A tyrosine on a helix, next to an exposed β-sheet, marks this site on the ribonuclease P protein component from Eubacteriales. All structures and binding outcomes here are model predictions, and none has been measured.

Target: MNKAYRLRKNREFQYVYRRGKSSATAHMVLIVAKRRDKGIKIGFSISKKIGCAVVRNRIKRQMREAVRVEIPRIKPGHTLIFVARAPITKMNFGGLQKDMVYLMKRTKVWMEEP

Starting binder: MFKIDRDNLGKSNEMLLEVEGERYVVNVIIESFIEDSDEAVLLVEIFRIEEDGEKFVTAMAFIAESAEEVERITREKLSEFLQ

Modelled complex:
């Protein structure tokens, strides 16, 4: 995923957790908040409860790759945080991507056309 | 009632809620702490208590600094979800 899309600032994470709207599947939570600019920022949260560092890094890598191909369909001016739930460890890549798209549709930040 | 402190980072805690006549088990996971703060990011998972077990309803994440605040926010958001 291009680093221009990475959510980096603690202040921005906190804003999303405080003001964002949540939707969930069995495998993850998506929290979405509007931005003042037209940019897109995407963050990931993977609790230490889910597994060791190797497992968490694998899940983070998979989530980044799954969302990367959908970035053109994400409505500009939004910050997204994907929070992993424990059942995510049993997902394959296709299922993970399907969950992300479903959640983006439910939170009204997914566009059928780029 | 559980406590939000660094000794519980990454641990699961349960609470029971009753909302609109239904009973729920709420699993609370402390995901991380806000830098130089007593506030934490919580992952909250909600299951309805049924005769044959617990059924996943929804999950959410938010910031709180006490178990009482977690309960209050969870009640509010669960009530909204059920509408």
């Amino acid at each position: 995923m291009n680093k221009a899309y990475r959510l980096r600032k603690n202040r921005e994470f906190q804003y999303v957790y405080r003001r964002g709207k949540s939707s969930a599947t069995a495998h993850m939570v998506l929290i979405v908040a509007k931005r003042r600019d037209k940019g897109i920022k995407i963050g990931f949260s993977i609790s230490k409860k889910i597994g060791c560092a190797v497992v968490r890094n694998r899940i983070k890598r998979q989530m980044r790759e799954a969302v990367r191909v959908e970035i053109p369909r994400i409505k500009p001016g939004h910050t997204l945080i994907f929070v992993a739930r424990a059942p995510i460890t049993k997902m394959n890549f296709g299922g993970l991507q399907k969950d992300m798209v479903y959640l983006m549709k439910r939170t009204k930040v997914w566009m059928e056309e780029p | 009632m559980f406590k939000i402190d660094r000794d519980n980072l990454g641990k699961s805690n349960e609470m029971l809620l009753e909302v609109e006549g239904e009973r729920y088990v709420v699993n609370v996971i402390i995901e991380s702490f806000i830098e130089d703060s007593d506030e934490a990011v919580l992952l909250v998972e909600i299951f309805r208590i049924e005769e044959d077990g617990e059924k996943f309803v929804t999950a959410m994440a938010f910031i709180a600094e006490s178990a009482e605040e977690v309960e209050r926010i969870t009640r509010e958001k669960l009530s909204e979800f059920l509408q």

The binder lays its strands against that tyrosine, Tyr17, and the neighboring sheet, with Arg18, Lys49 and Arg85 nearby. Three-letter names refer to the target unless marked as the binder's, and residues spelled out with a number are the binder's.

We begin by changing glutamate 31 to isoleucine, in the binder's second strand, where the glutamate hydrogen-bonds to Ser45 and rests against Ser47. On this prediction, binding would be stronger, and the variant becomes the running best. The isoleucine only grazes Ser45 and Val83, while serine 12 now packs against Lys49. Sparing a carboxylate partial burial may outweigh the lost bond.

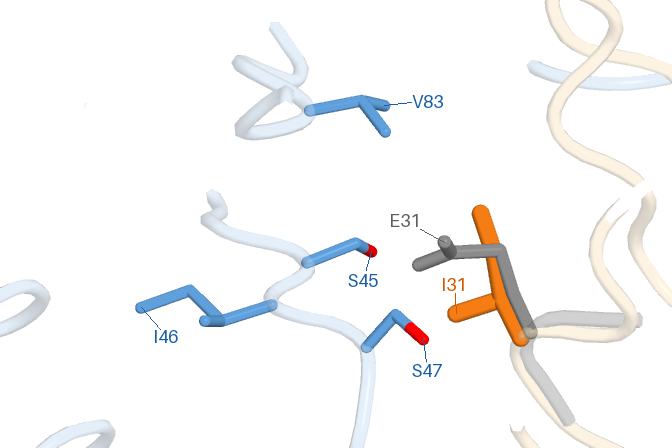
Glutamate 31 to isoleucine near Ser45, Ser47 and Val83, with the old side chain gray, the new one orange and target residues blue. In every panel, a dashed line is a polar contact in that particular model; some don't hold up in repeat predictions, and the text doesn't count them.

Next come glycine 10 to asparagine, serine 12 to asparagine, valine 41 to threonine and lysine 77 to arginine. The loop glycine skims Ser47, Lys48 and Lys49, the serine meets Lys49, the valine lies on Tyr17, and the helical lysine has no stable contact. The binder's modelled hold tightens, and all four are carried forward. Neither asparagine finds a lasting partner, the threonine stays on Tyr17 and the arginine brushes Ser22, so contacts do not explain the gain.

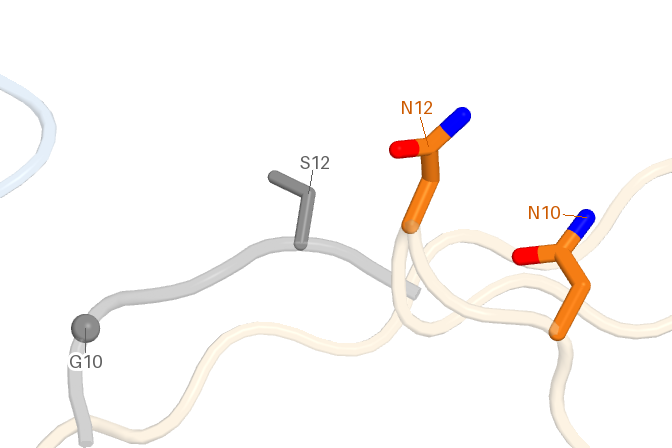
Glycine 10 to asparagine and serine 12 to asparagine, old binder overlaid on the new pose, with no target residue near enough to draw.

Another variant combines isoleucine 31 to valine, glutamate 39 to phenylalanine, threonine 41 to valine and phenylalanine 47 to leucine. These residues respectively graze Tyr17, Ser45 and Val83, form a salt bridge with Arg18, lie on Tyr17 and brush Arg85. All told, it is predicted to bind far more weakly and is dropped. The valines pack against Ser47 and Tyr17, the leucine loses touch, and the new phenylalanine hardly reaches Arg18. The lost salt bridge is a plausible cause.

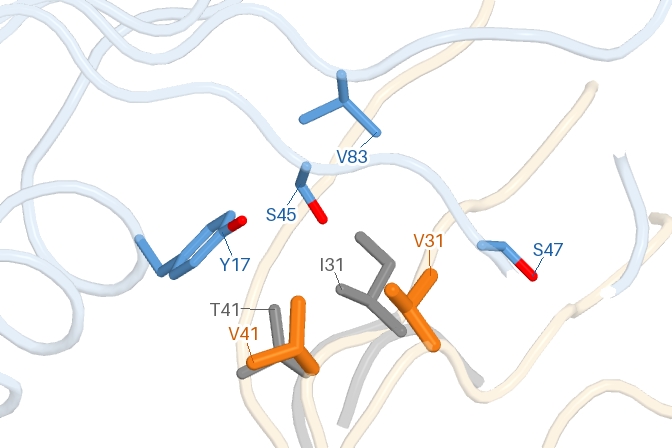
Isoleucine 31 to valine and threonine 41 to valine, with Tyr17, Ser45, Ser47 and Val83.

In the fourth strand, phenylalanine 56 covers Thr25, Ala26 and Arg85. Phenylalanine 56 to leucine comes with methionine 60 to phenylalanine and arginine 77 to valine, both at glancing contacts with Ser22. The set is computed to be unfavorable for binding and is discarded. Leucine 56 reaches only Arg85, and leucine 43 stops packing there, suggesting that the broad ring fills this corner better.

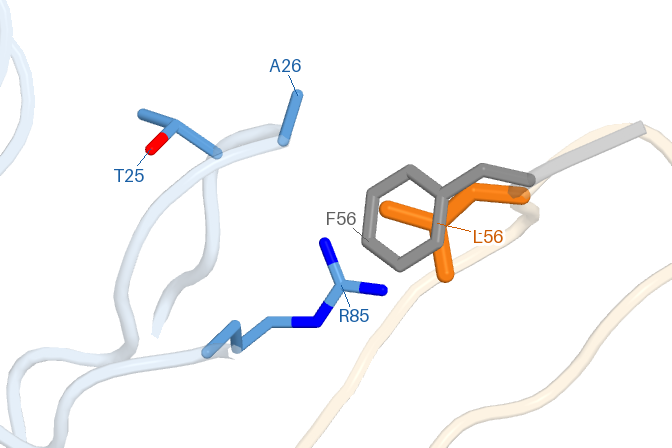
Phenylalanine 56 to leucine beside Thr25, Ala26 and Arg85.

Valine 25 to serine, away from the interface, joins isoleucine 31 to glutamate and phenylalanine 62 to tyrosine, both at light contacts with Tyr17. With these in place, predicted binding is stronger than for the running best, which this variant replaces. The restored glutamate hydrogen-bonds to Tyr17 as well as Ser45, and asparagine 10 bonds to Ser47. Tyrosine 62 still only skims Tyr17. Better-satisfied polar groups could explain why glutamate suits this background, though its contribution is not isolated.

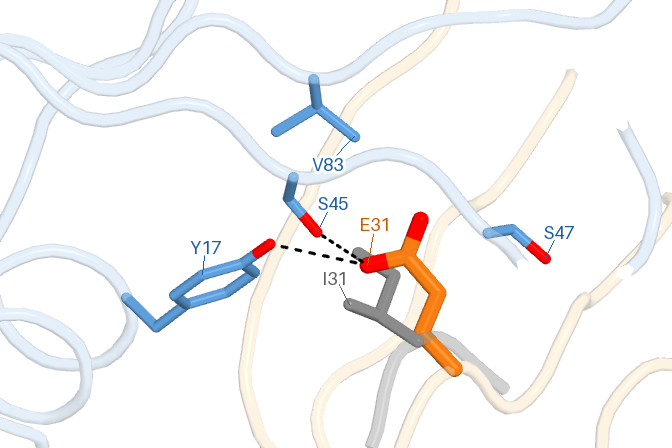
Isoleucine 31 to glutamate among Tyr17, Ser45, Ser47 and Val83.

Glutamate 39 to alanine, glutamate 45 to tyrosine and phenylalanine 56 to aspartate replace the salt-bridge partners of Arg18 and Arg85 and the ring beside Thr25. On this prediction, binding would be far weaker, so the running best stands. No reliable pose emerges, perhaps because charge pairing and nonpolar cover go together.

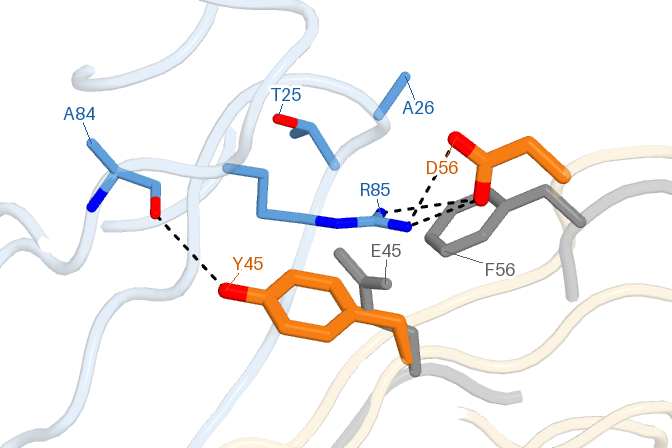
Phenylalanine 56 to aspartate and glutamate 45 to tyrosine, with Thr25, Ala26 and Arg85.

Asparagine 10 to aspartate alters the partner of Ser47, alongside serine 25 to valine, off the interface, and threonine 41 to isoleucine, on Tyr17. The computed hold loosens, and the changes are set aside. Both contacts survive, but glutamate 31 loses its bond to Tyr17, possibly disturbed by the bulkier isoleucine.

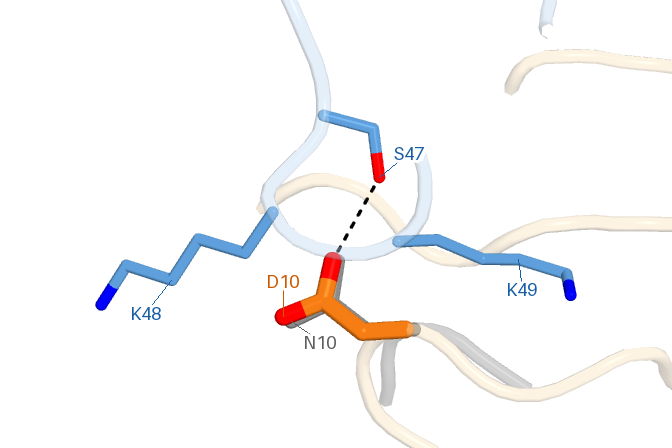
Asparagine 10 to aspartate near Ser47, Lys48 and Lys49.

Now take isoleucine 34 to threonine, glutamate 39 to glycine, phenylalanine 56 to valine and alanine 59 to leucine. The originals meet Gln14, Arg18, the Thr25 corner and, lightly, Ala24, Val29 and Arg85. All told, this variant is expected to bind much more weakly and is not kept. The model cannot place it confidently. Losing contacts at both ends of the interface may be responsible.

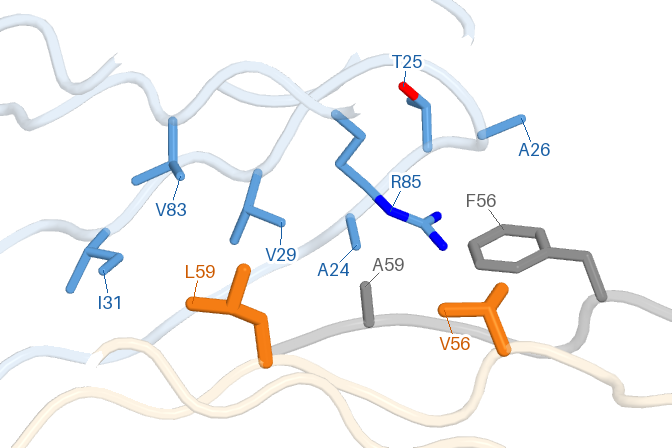
Alanine 59 to leucine and phenylalanine 56 to valine, with Ala24, Thr25, Ala26, Val29 and Arg85.

Isoleucine 63 lies across Gln14, Tyr17 and Arg18. Isoleucine 63 to serine accompanies asparagine 10 to threonine, glutamate 39 to aspartate and phenylalanine 56 to tyrosine, at the Ser47, Arg18 and Thr25 contacts. The combination is strongly unfavorable for predicted binding and is dropped. The aspartate keeps the salt bridge, the tyrosine hydrogen-bonds to Arg85 and the Thr25 backbone, and the serine makes a backbone bond with Tyr17. However, the threonine loses Ser47, and packing thins on Gln14, Tyr17, Arg18 and Ala26. The new bonds apparently cannot compensate.

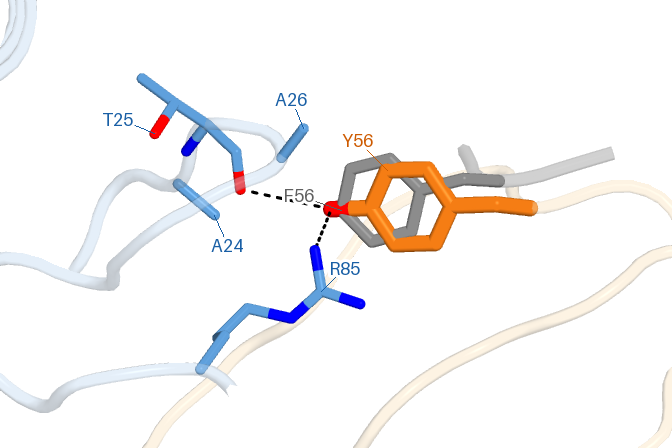
Phenylalanine 56 to tyrosine beside Thr25, Ala26 and Arg85.

Asparagine 10 to tryptophan, on its own, replaces the side chain bonded to Ser47. Modelled binding is about the same as for the running best, which is retained. The tryptophan packs against Lys48 and Lys49 and makes a backbone hydrogen bond to Lys49, while glutamate 31 lets go of Tyr17. Gains and losses seem to cancel.

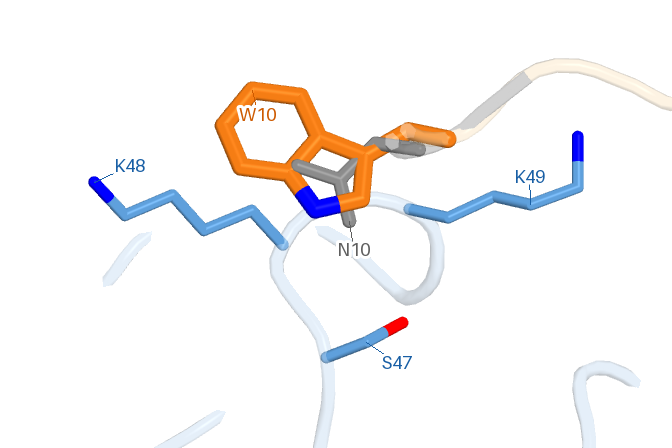
Asparagine 10 to tryptophan with Ser47, Lys48 and Lys49.

Asparagine 12, by now bonded to Lys49, changes to threonine, together with alanine 61 to glutamine, against Tyr17 and Ile31, and isoleucine 63 to phenylalanine, on the target helix. On this prediction, binding would be much weaker, and none is adopted. The pose is uncertain, but larger side chains may crowd Tyr17.

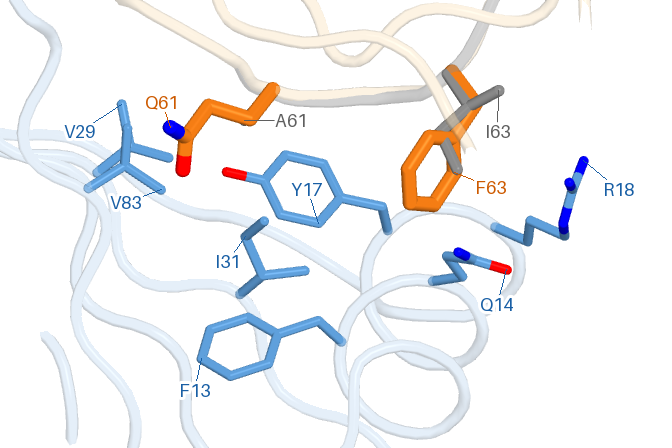
Alanine 61 to glutamine and isoleucine 63 to phenylalanine, overlaid on the earlier pose, with Gln14, Tyr17, Arg18 and Ile31.

Lysine 11 to leucine, glutamate 45 to tyrosine and alanine 61 to lysine affect a slight touch on Lys49, the Arg85 salt bridge and the fit against Tyr17 and Ile31. The predicted hold loosens sharply, and the variant is dropped. The binder docks differently, with the leucine on Lys48, the tyrosine on Ser22 and Val29, and the lysine grazing Arg18. A long, positive side chain probably fits poorly where alanine sat.

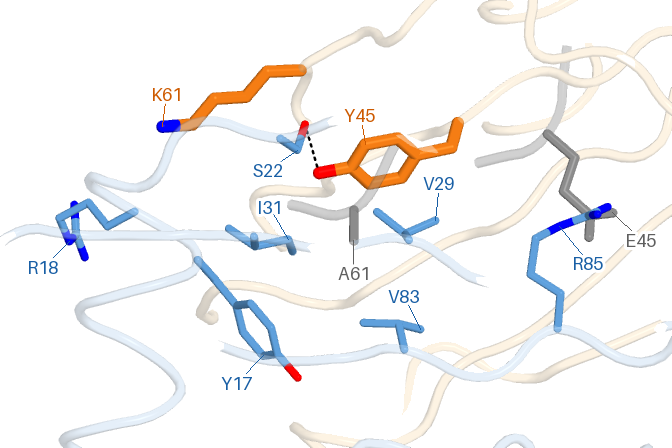
Glutamate 45 to tyrosine and alanine 61 to lysine, with Tyr17, Arg18, Ser22, Val29 and Arg85.

Glutamate 31 to arginine replaces the partner of Tyr17 and Ser45, while leucine 42 to arginine and alanine 59 to tyrosine alter faint contacts with Tyr17 and the target sheet. All told, the variant is computed to bind far more weakly and is discarded. It has no dependable pose. Added positive charge and bulk likely suit this basic surface badly.

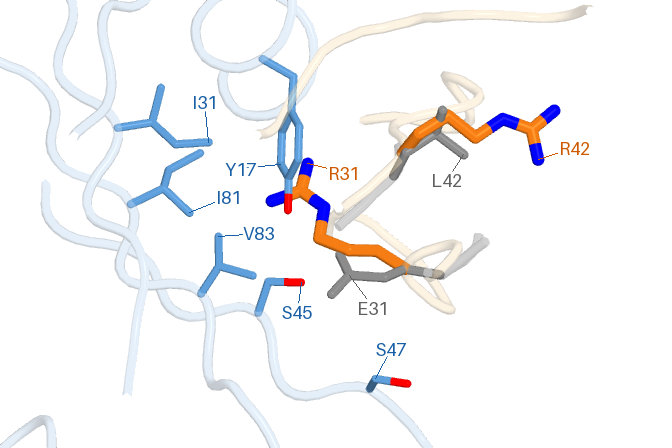
Glutamate 31 to arginine and leucine 42 to arginine, overlaid on the earlier pose, with Tyr17, Ser45 and Ser47.

Lysine 11 to glycine, leucine 42 to methionine and arginine 77 to lysine change marginal contacts with Lys49, Tyr17 and Ser22, and isoleucine 63 to glutamine changes the packing on the target helix. The set is highly unfavorable for predicted binding and goes no further. No placement is trustworthy, but I suspect position 63, the only substantial contact altered.

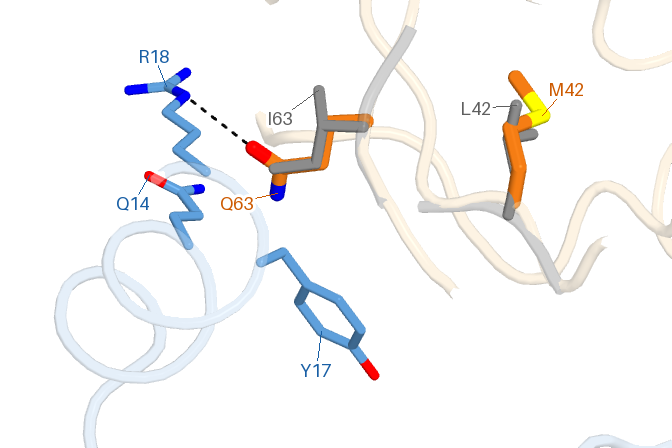
Isoleucine 63 to glutamine and leucine 42 to methionine, with Gln14, Tyr17 and Arg18.

Isoleucine 29 to threonine, glutamate 31 to glutamine, phenylalanine 56 to methionine and threonine 58 to glutamate involve residues that meet Lys49, Tyr17 and Ser45, the Thr25 corner and, faintly, Ala24. With these in place, expected binding is far weaker than for the running best, which stays. Threonine 29 gains a hydrogen bond to Lys49, but the glutamine bonds only to Tyr17, the methionine reaches only Arg85 and glutamate 58 loses contact. Uncovering Thr25 and Ala26 may again be costly.

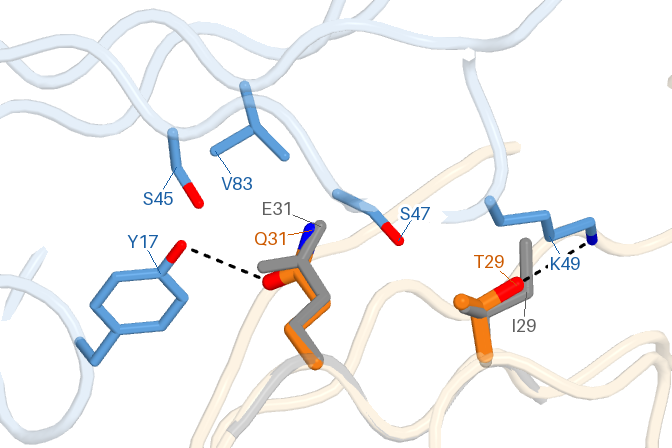
Glutamate 31 to glutamine and isoleucine 29 to threonine, with Tyr17, Ser45 and Lys49.

Asparagine 10 to serine, glutamate 39 to methionine, alanine 59 to arginine and isoleucine 63 to alanine alter the contacts with Ser47, Arg18, the sheet and the helix. On this prediction, binding would be far weaker, and the variant is left behind. Its pose is unresolved, plausibly because Arg18 loses both its charge partner and its packing.

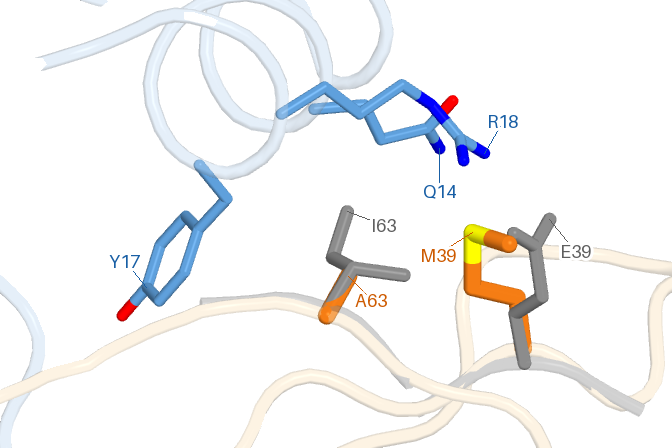
Isoleucine 63 to alanine and glutamate 39 to methionine, overlaid on the earlier pose, with Gln14, Tyr17 and Arg18.

The best design overall is the variant that restored glutamate 31. It has a confidently modelled interface and is predicted to bind far better than the start. It differs from the start at binder Asn10, Asn12, Ser25, Thr41, Tyr62 and Arg77.

Final binder: MFKIDRDNLNKNNEMLLEVEGERYSVNVIIESFIEDSDEATLLVEIFRIEEDGEKFVTAMAYIAESAEEVERITRERLSEFLQ

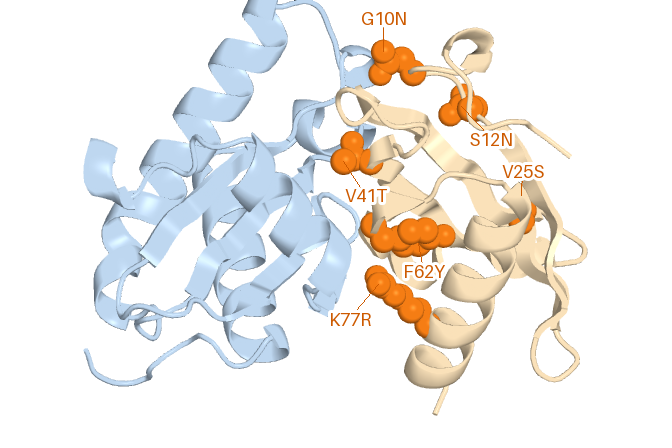
The final complex, target pale blue and binder pale orange, with side chains that differ from the start as orange spheres.

The predictions favor acidic side chains at binder positions 39 and 45, facing Arg18 and Arg85, and phenylalanine at 56 over Thr25, Ala26 and Arg85. Around Tyr17, they favor a small residue at 61, a branched hydrophobe at 63 and a compact threonine at 41. Binder Ile29, Ile34 and Leu43 add packing on Lys49, Gln14 and Arg85. Glutamate suits position 31 where it reaches both Tyr17 and Ser45, though isoleucine does better in the starting background. The asparagines at 10 and 12 bond to Ser47 and Lys49, and 10 also tolerates tryptophan.

The predictions argue against bulk at 59 or 61, added positive charge on the binding face, and trading nonpolar packing for hydrogen bonds. Most changes come in groups, so these single-position preferences remain inferences.